# A helical minibinder against a bacterial YhcH/YjgK/YiaL family protein

The binder covers a patch of strands and neighbouring loops on a bacterial YhcH/YjgK/YiaL family protein, where nonpolar side chains lie among many charged ones. All structures and effects on binding described here are predictions, not measurements, and may be mistaken.

Target sequence: MILDKLENAELYSCISENLKKGFDFLKNTNLSALEIGKYEIDGKNVFALVSEYDSKAPQDCRLEAHQVYADIQYIVSGREAIGFAPLNRQTVTAEYLPEKDIVFFSGETTQMIVEAGMFAVFYPQDVHRPCMQIDGPEKVKKVVVKVKI

Starting binder, 68 residues: GEIEELIEELSRENPYYVIQMILFYGEDGEEIIEALEELIKATGDEEIAETARRMLRAVRRRARRRRR

Structure prediction before any mutation:
């Protein structure tokens, strides 16, 4: 798991070519002007999902992980709390769905505040609960870059 | 079938997951449009319906640009 500011993304770009493509997209695109939607960066290997929503109470936020893709979750505007835990501390509550690349868990997490200009990277071993309120609901614009492993 | 089942599941979910699942799951713009249209009809949650309508407008606008 990585948590940092976009200005520091170059420190992590050597991890893989697909991760570098994801960070290059985030740095070189006018993200505030992007509409909600799906944007291909390198076919199915690297693509972005742009969303806008209000943050929610923890009970309305699911604890999840992925197996085929890593996430770069970048906050364009607003802020949210994201819960994080290593996979070995969590209980599977819904089995992996290959067509959605998602598995769900229950368990305790450490909360991280992710503000505009910040990103978190979640690999398959990084269980995360996004979209949580900090001090009540806030409007969030997020770009999730899916990076094939 | 699978689209109807997905829509029923999503109609009770957090809008964040609605956005992520529909965009990830949809193979092309037409499938995404169809899923959003069915979600708007099925959901009783106005926040989800408004989110789906915003998504639908954006996806349709981009589909028109791609044809040009």
């Amino acid at each position: 798991m990585i948590l940092d500011k976009l200005e520091n993304a170059e420190l992590y770009s050597c991890i893989s070519e697909n991760l570098k493509k994801g960070f290059d997209f985030l740095k070189n695109t006018n993200l505030s002007a992007l509409e909600i939607g799906k944007y291909e960066i390198d076919g199915k290997n690297v693509f972005a999902l742009v969303s806008e929503y209000d943050s929610k109470a923890p009970q309305d936020c699911r604890l999840e992980a992925h197996q085929v893709y890593a996430d770069i979750q970048y906050i364009v505007s607003g802020r949210e709390a994201i819960g994080f835990a290593p996979l070995n501390r969590q209980t599977v509550t819904a089995e992996y769905l290959p067509e959605k690349d998602i598995v769900f868990f229950s368990g305790e997490t450490t909360q991280m505040i992710v503000e505009a200009g910040m990103f978190a990277v979640f690999y398959p071993q990084d269980v995360h609960r996004p979209c949580m309120q900090i001090d009540g609901p806030e409007k969030v614009k997020k770009v999730v870059v899916k990076v094939k492993i | 079938g699978e689209i109807e089942e997905l829509i029923e599941e999503l109609s009770r979910e957090n809008p964040y997951y609605v956005i992520q699942m529909i965009l990830f799951y949809g193979e092309d713009g037409e499938e995404i449009i169809e899923a959003l249209e069915e979600l708007i009809k099925a959901t009783g949650d106005e926040e989800i319906a408004e989110t789906a309508r915003r998504m639908l407008r954006a996806v349709r606008r981009r589909a028109r640009r791609r044809r040009r």

Binder helix 2 lays Tyr16, Ile19, Gln20, Leu23 and Phe24 across the target's strands, while helix 4 runs beside target Glu35 and Ile36. Each round edits the baseline, meaning the best design so far.

## Helix 2 and its flanking loops

Round 1 combines Asn14Gln and Ile19Thr, and is far inferior by the score. In the baseline, loop residue Asn14 hydrogen-bonds to the backbone of target Asp60, and Ile19 rests against target Ser51. The variant cannot be placed reliably, and this round alone cannot separate the edits.

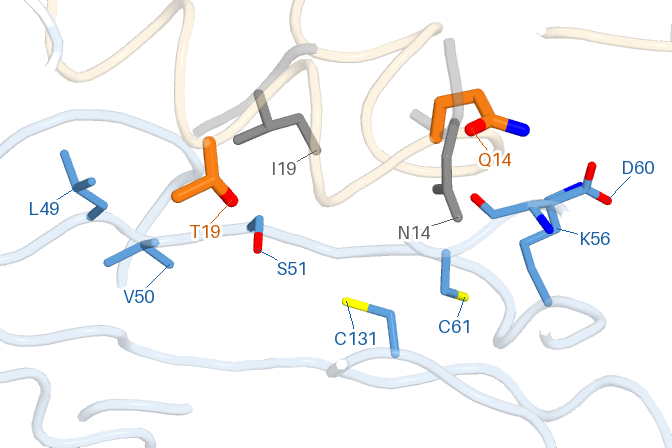
Asn14Gln and Ile19Thr near target Ser51, Lys56 and Asp60, with old side chains gray, new ones orange and target residues blue. These views use one predicted model apiece and draw its polar contacts as dashes; only those that persist from model to model count as bonds in the text.

Round 2, Gln20Ile with Arg54Lys, is also far inferior by the score. Gln20 touches target Leu49 and hydrogen-bonds to Ser51; Arg54, on helix 4, meets target Ile36 and forms a salt bridge with Glu52. No dependable pose emerges. Isoleucine cannot make the side-chain hydrogen bond and lysine has less reach, so either could contribute.

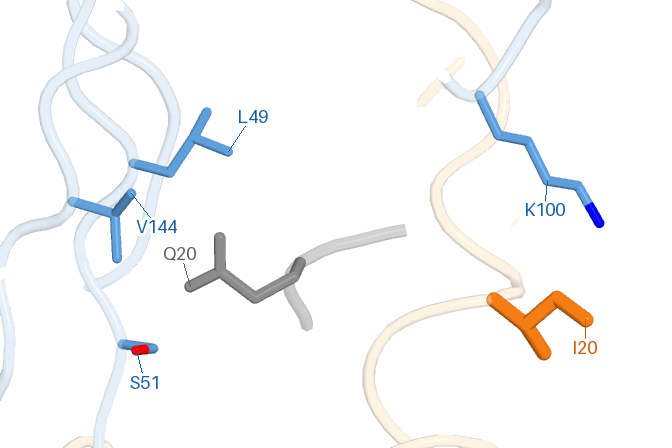
Gln20Ile, laid onto the baseline pose, near target Leu49, Ser51 and Val144.

Round 3 pairs Asn14Gln with Gly26Ala, and the design is superior by the score. Gln14 trades the bond to target Asp60 for packing against Lys56, while Ala26 keeps the backbone hydrogen bond to target Lys38. Elsewhere, binder Tyr17 gains a hydrogen bond to target Glu64, and binder Phe24 loses its backbone bond to Lys38. Alanine may stiffen its loop, but neither edit can be credited alone. Both enter the baseline.

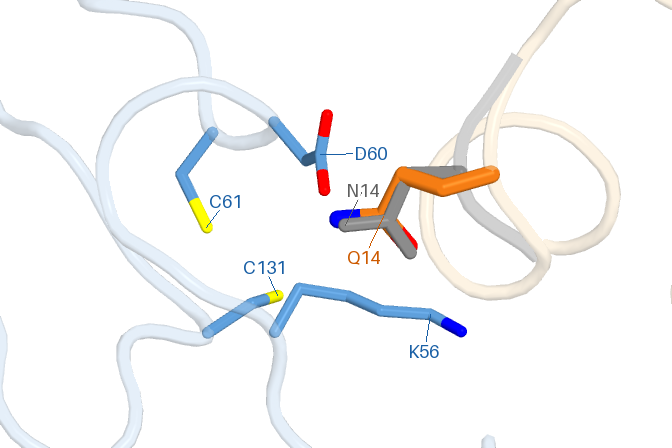
Asn14Gln beside target Lys56, Asp60, Cys61 and Cys131.

Round 4 makes Ile19Asp, which proves far inferior by the score. The packing against target Ser51 gives way to an uncertain placement. Burying a carboxylate against the strand is probably costly.

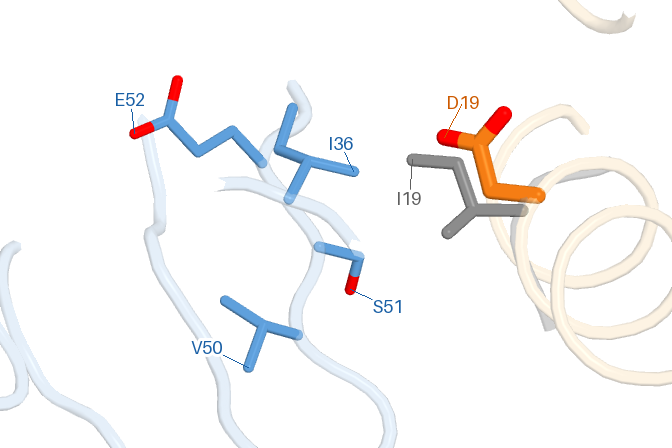
Ile19Asp near target Ile36, Val50, Ser51 and Glu52.

## Helix 3 and the two contact helices

In round 5, Leu36Ser is superior by the score and joins the baseline. Neither side chain at this helix 3 position holds a steady target contact. Binder Ala58 gains packing against target Ile36, and binder Arg54 comes near the like-charged target Lys139. The helices may settle differently, but the contacts do not clearly explain the gain.

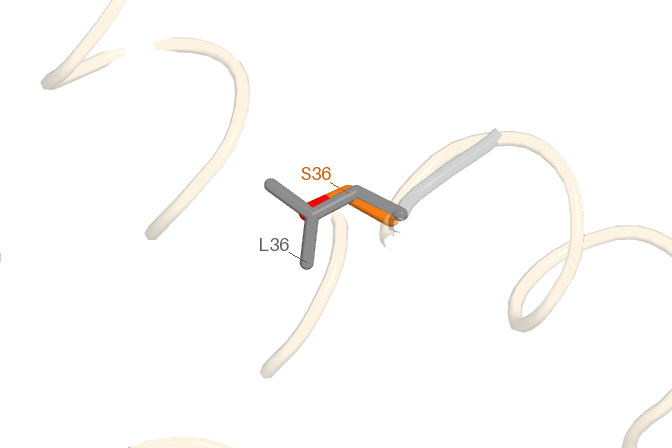
Leu36Ser, with no target residue close enough to draw.

Round 6, Tyr17Met with Val59Ser, is about level by the score, so the baseline stays. Tyr17 lies against target Arg62 and Glu64, hydrogen-bonding to Glu64 and the Arg62 backbone; methionine instead meets target Phe104. Position 59 on helix 4 has no steady contact either way. Binder Met21 picks up target Lys100, while binder Ala58 loses Ile36. New nonpolar packing may offset the lost bonds.

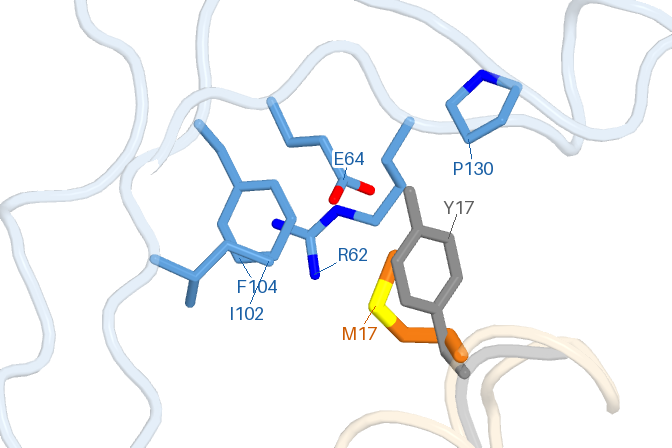
Tyr17Met among target Arg62, Glu64 and Phe104.

Round 7 brings Glu46Pro and Met55Ile, a pair far inferior by the score. Both sit on helix 4, where Glu46 has no lasting target contact and Met55 leans on target Ile36. The variant has no reliable pose. Proline could disturb the helix, and branched isoleucine could fit less well than flexible methionine.

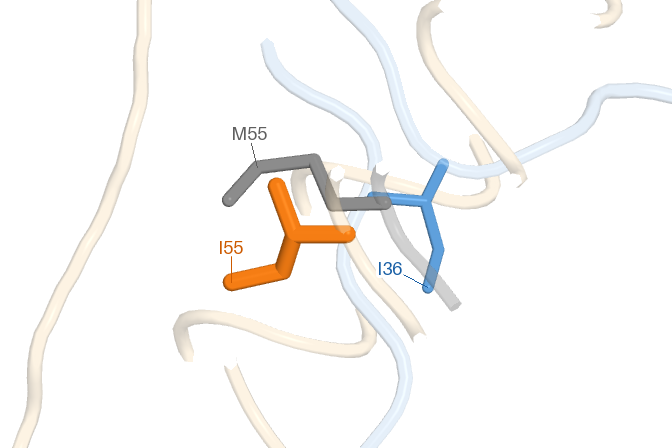
Met55Ile, overlaid on the baseline pose, beside target Ile36.

Round 8 tests Ile19Thr alone: far inferior by the score. The pose becomes uncertain, as with aspartate, suggesting that the spot against target Ser51 needs nonpolar bulk. This edit could by itself account for round 1.

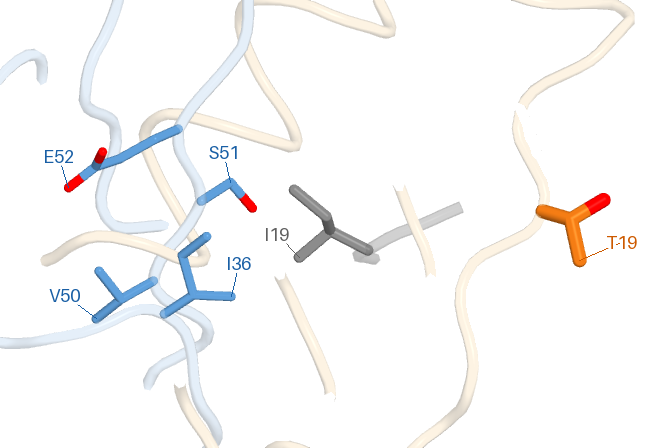
Ile19Thr, laid onto the baseline pose, near target Val50, Ser51 and Glu52.

Round 9 joins Tyr17Met to Met55Ile and roughly ties by the score; neither is kept. Met17 exchanges the tyrosine's contacts for target Ile102 and Phe104, and Ile55 only grazes target Ile36. Binder Met21 again reaches Lys100, and binder Arg61 replaces Ala58 in packing against target Glu35. Isoleucine is tolerated in this pairing, which casts some suspicion on the proline in round 7.

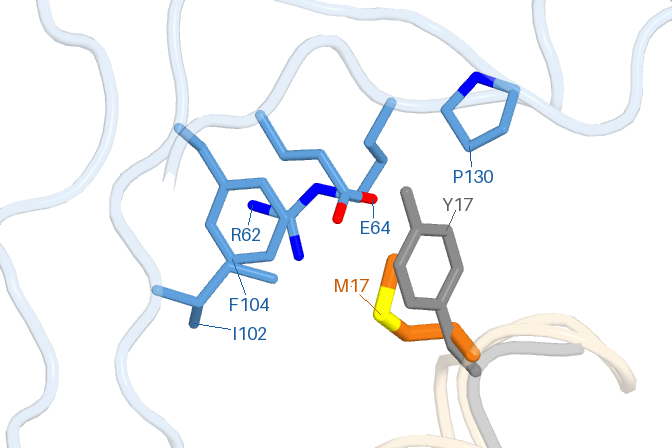
Tyr17Met near target Arg62, Glu64, Ile102 and Phe104.

In round 10, Arg60Glu leaves the design essentially unchanged by the score and is not adopted. This helix 4 position has no steady target partner with either charge. Binder Arg54 is no longer close to target Lys139, without evident benefit.

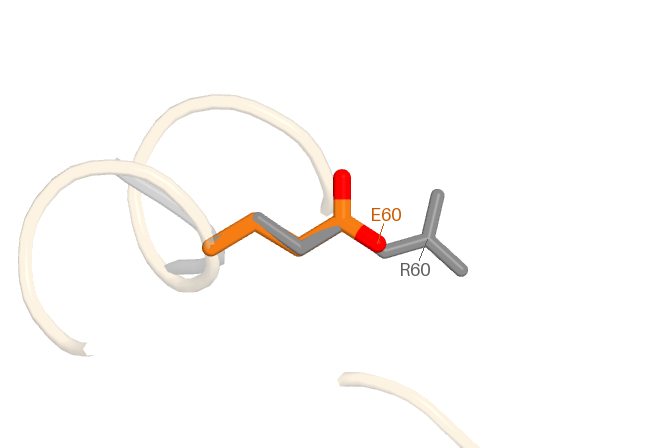
Arg60Glu, with no target residue within drawing range.

Round 11, Met55Ile with Arg68Gln, comes out far inferior by the score. Met55 touches target Ile36 in the baseline, terminal Arg68 has no steady contact, and the variant cannot be positioned with confidence. Weaker packing at position 55 is plausible, but round 9 tolerates the same isoleucine, so the contacts leave this drop unexplained.

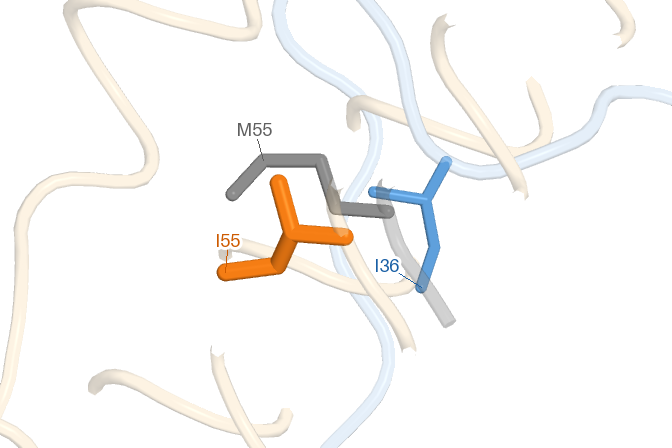
Met55Ile next to target Ile36, superposed on the baseline pose.

Round 12 couples Ile19Thr with Arg66Leu, and the result is far inferior by the score. Arg66, on helix 4, has no steady contact to lose, whereas Ile19 covers target Ser51. Placement is again unreliable, and round 8 shows that the threonine is enough to do this.

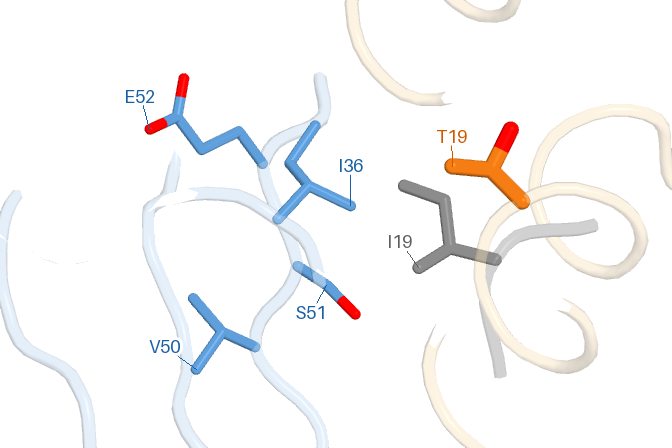
Ile19Thr, overlaid on the baseline pose, by target Ile36, Ser51 and Glu52.

## The strand surface and its charged rim

Round 13 makes Leu23Ile, which is far inferior by the score. Leu23 fits against target Gly37 and Leu49, and its backbone hydrogen-bonds to Lys38. The variant finds no convincing pose. The two side chains match in size and are both nonpolar, so branching next to the backbone is the likely problem.

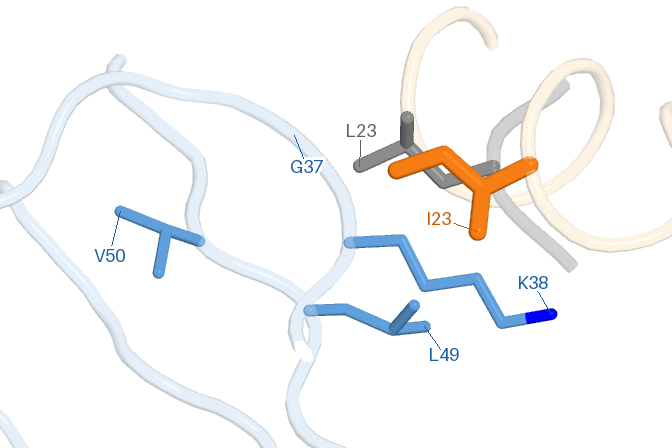
Leu23Ile by target Gly37, Lys38 and Leu49.

In round 14, Gln14Glu is inferior by the score. Packing against target Lys56 becomes a salt bridge, but the glutamate also presses against target Asp60. Repulsion between the acids may outweigh the new pairing.

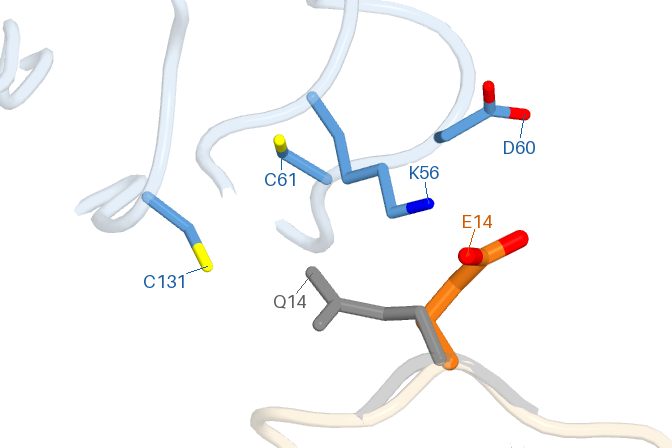
Gln14Glu near target Lys56 and Asp60.

Round 15, Glu9Asp with Tyr16Lys, is far inferior by the score. Glu9, on helix 1, forms salt bridges with target Arg62 and Lys100; Tyr16 nestles among target Tyr53, Pro130, Cys131 and Lys142. No trustworthy pose remains. Aspartate may be too short for those bridges, and lysine swaps a ring for a positive charge near Lys142, but the effects cannot be separated.

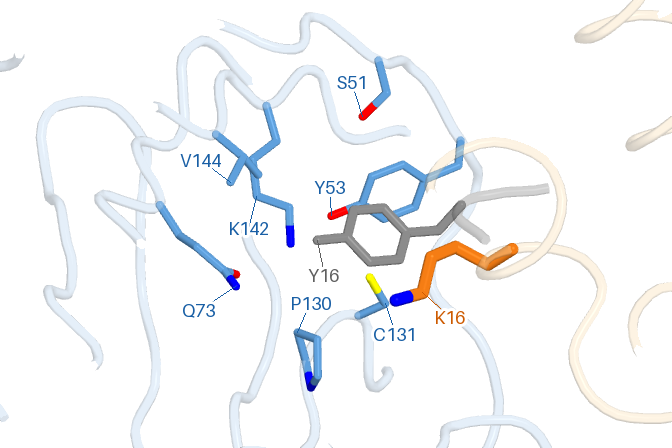
Tyr16Lys among target Tyr53, Pro130, Cys131 and Lys142.

Round 16 introduces Glu9Arg and Leu23Val; by the score, the variant is far inferior. Its placement is uncertain. Arginine could repel target Arg62 and Lys100, which glutamate attracts. Valine offers less bulk to target Gly37 and Leu49, and branches next to the backbone as isoleucine does. Either edit may be responsible.

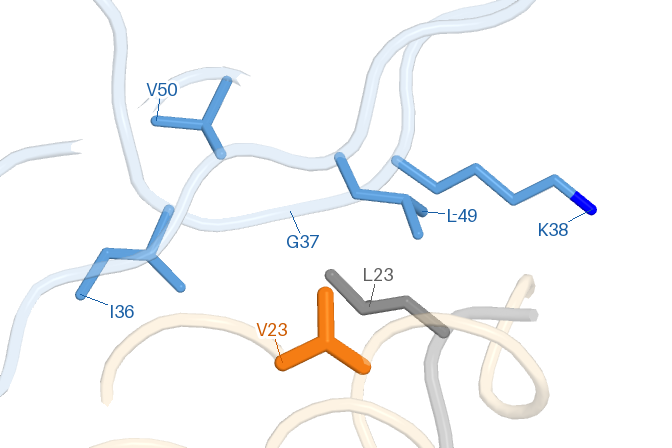
Leu23Val near target Gly37, Lys38 and Leu49.

In round 17, Ala58Asn is inferior by the score. Alanine sits against target Glu35 and Ile36; asparagine keeps the Glu35 contact but replaces the Ile36 packing with a hydrogen bond to that residue's backbone. Binder Arg54 gains packing against target Glu52 and leaves Lys139. The new bond may not repay the loss of a small, helix-favoring residue.

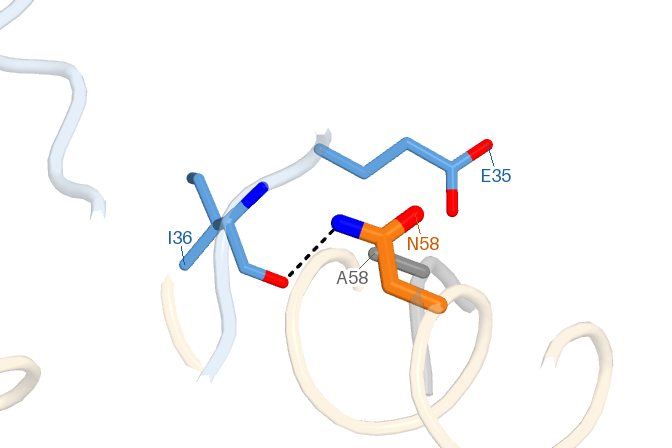
Ala58Asn beside target Glu35 and Ile36.

## The whole interface

The best design is the baseline from round 5, carrying Asn14Gln, Gly26Ala and Leu36Ser. It is far superior to the start by the score, and its interface is predicted with confidence.

Final binder: GEIEELIEELSREQPYYVIQMILFYAEDGEEIIEASEELIKATGDEEIAETARRMLRAVRRRARRRRR

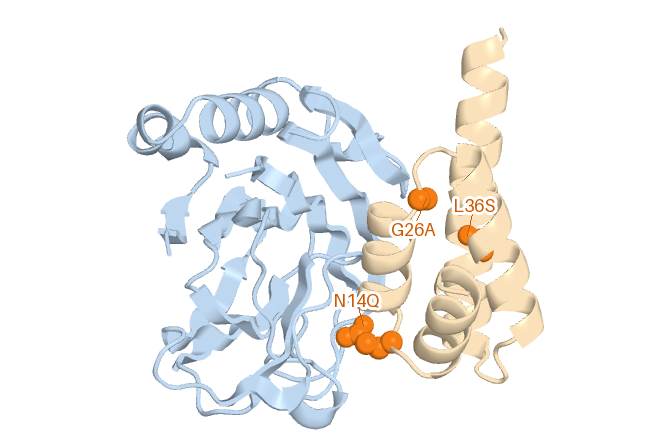
The final complex, with the target pale blue, the binder pale orange and side chains that differ from the start as orange spheres.

The predictions favor a closely fitted helix 2, with nonpolar Ile19 against target Ser51 and Leu23 against target Gly37 and Leu49. Aromatic Tyr16, hydrogen-bonding Gln20 and the salt bridges of binder Glu9 and Arg54 also look worth keeping, though they are edited only in pairs. Binder Phe24 packs broadly but is untested, and position 17 appears to accept tyrosine or methionine.

Around that core, the predictions favor neutral glutamine at binder position 14 together with alanine at 26, serine at 36 and small alanine at 58, with methionine the safer choice at 55. They disfavor threonine or aspartate at 19, branching next to the backbone at 23, asparagine at 58, and a negative charge beside target Asp60.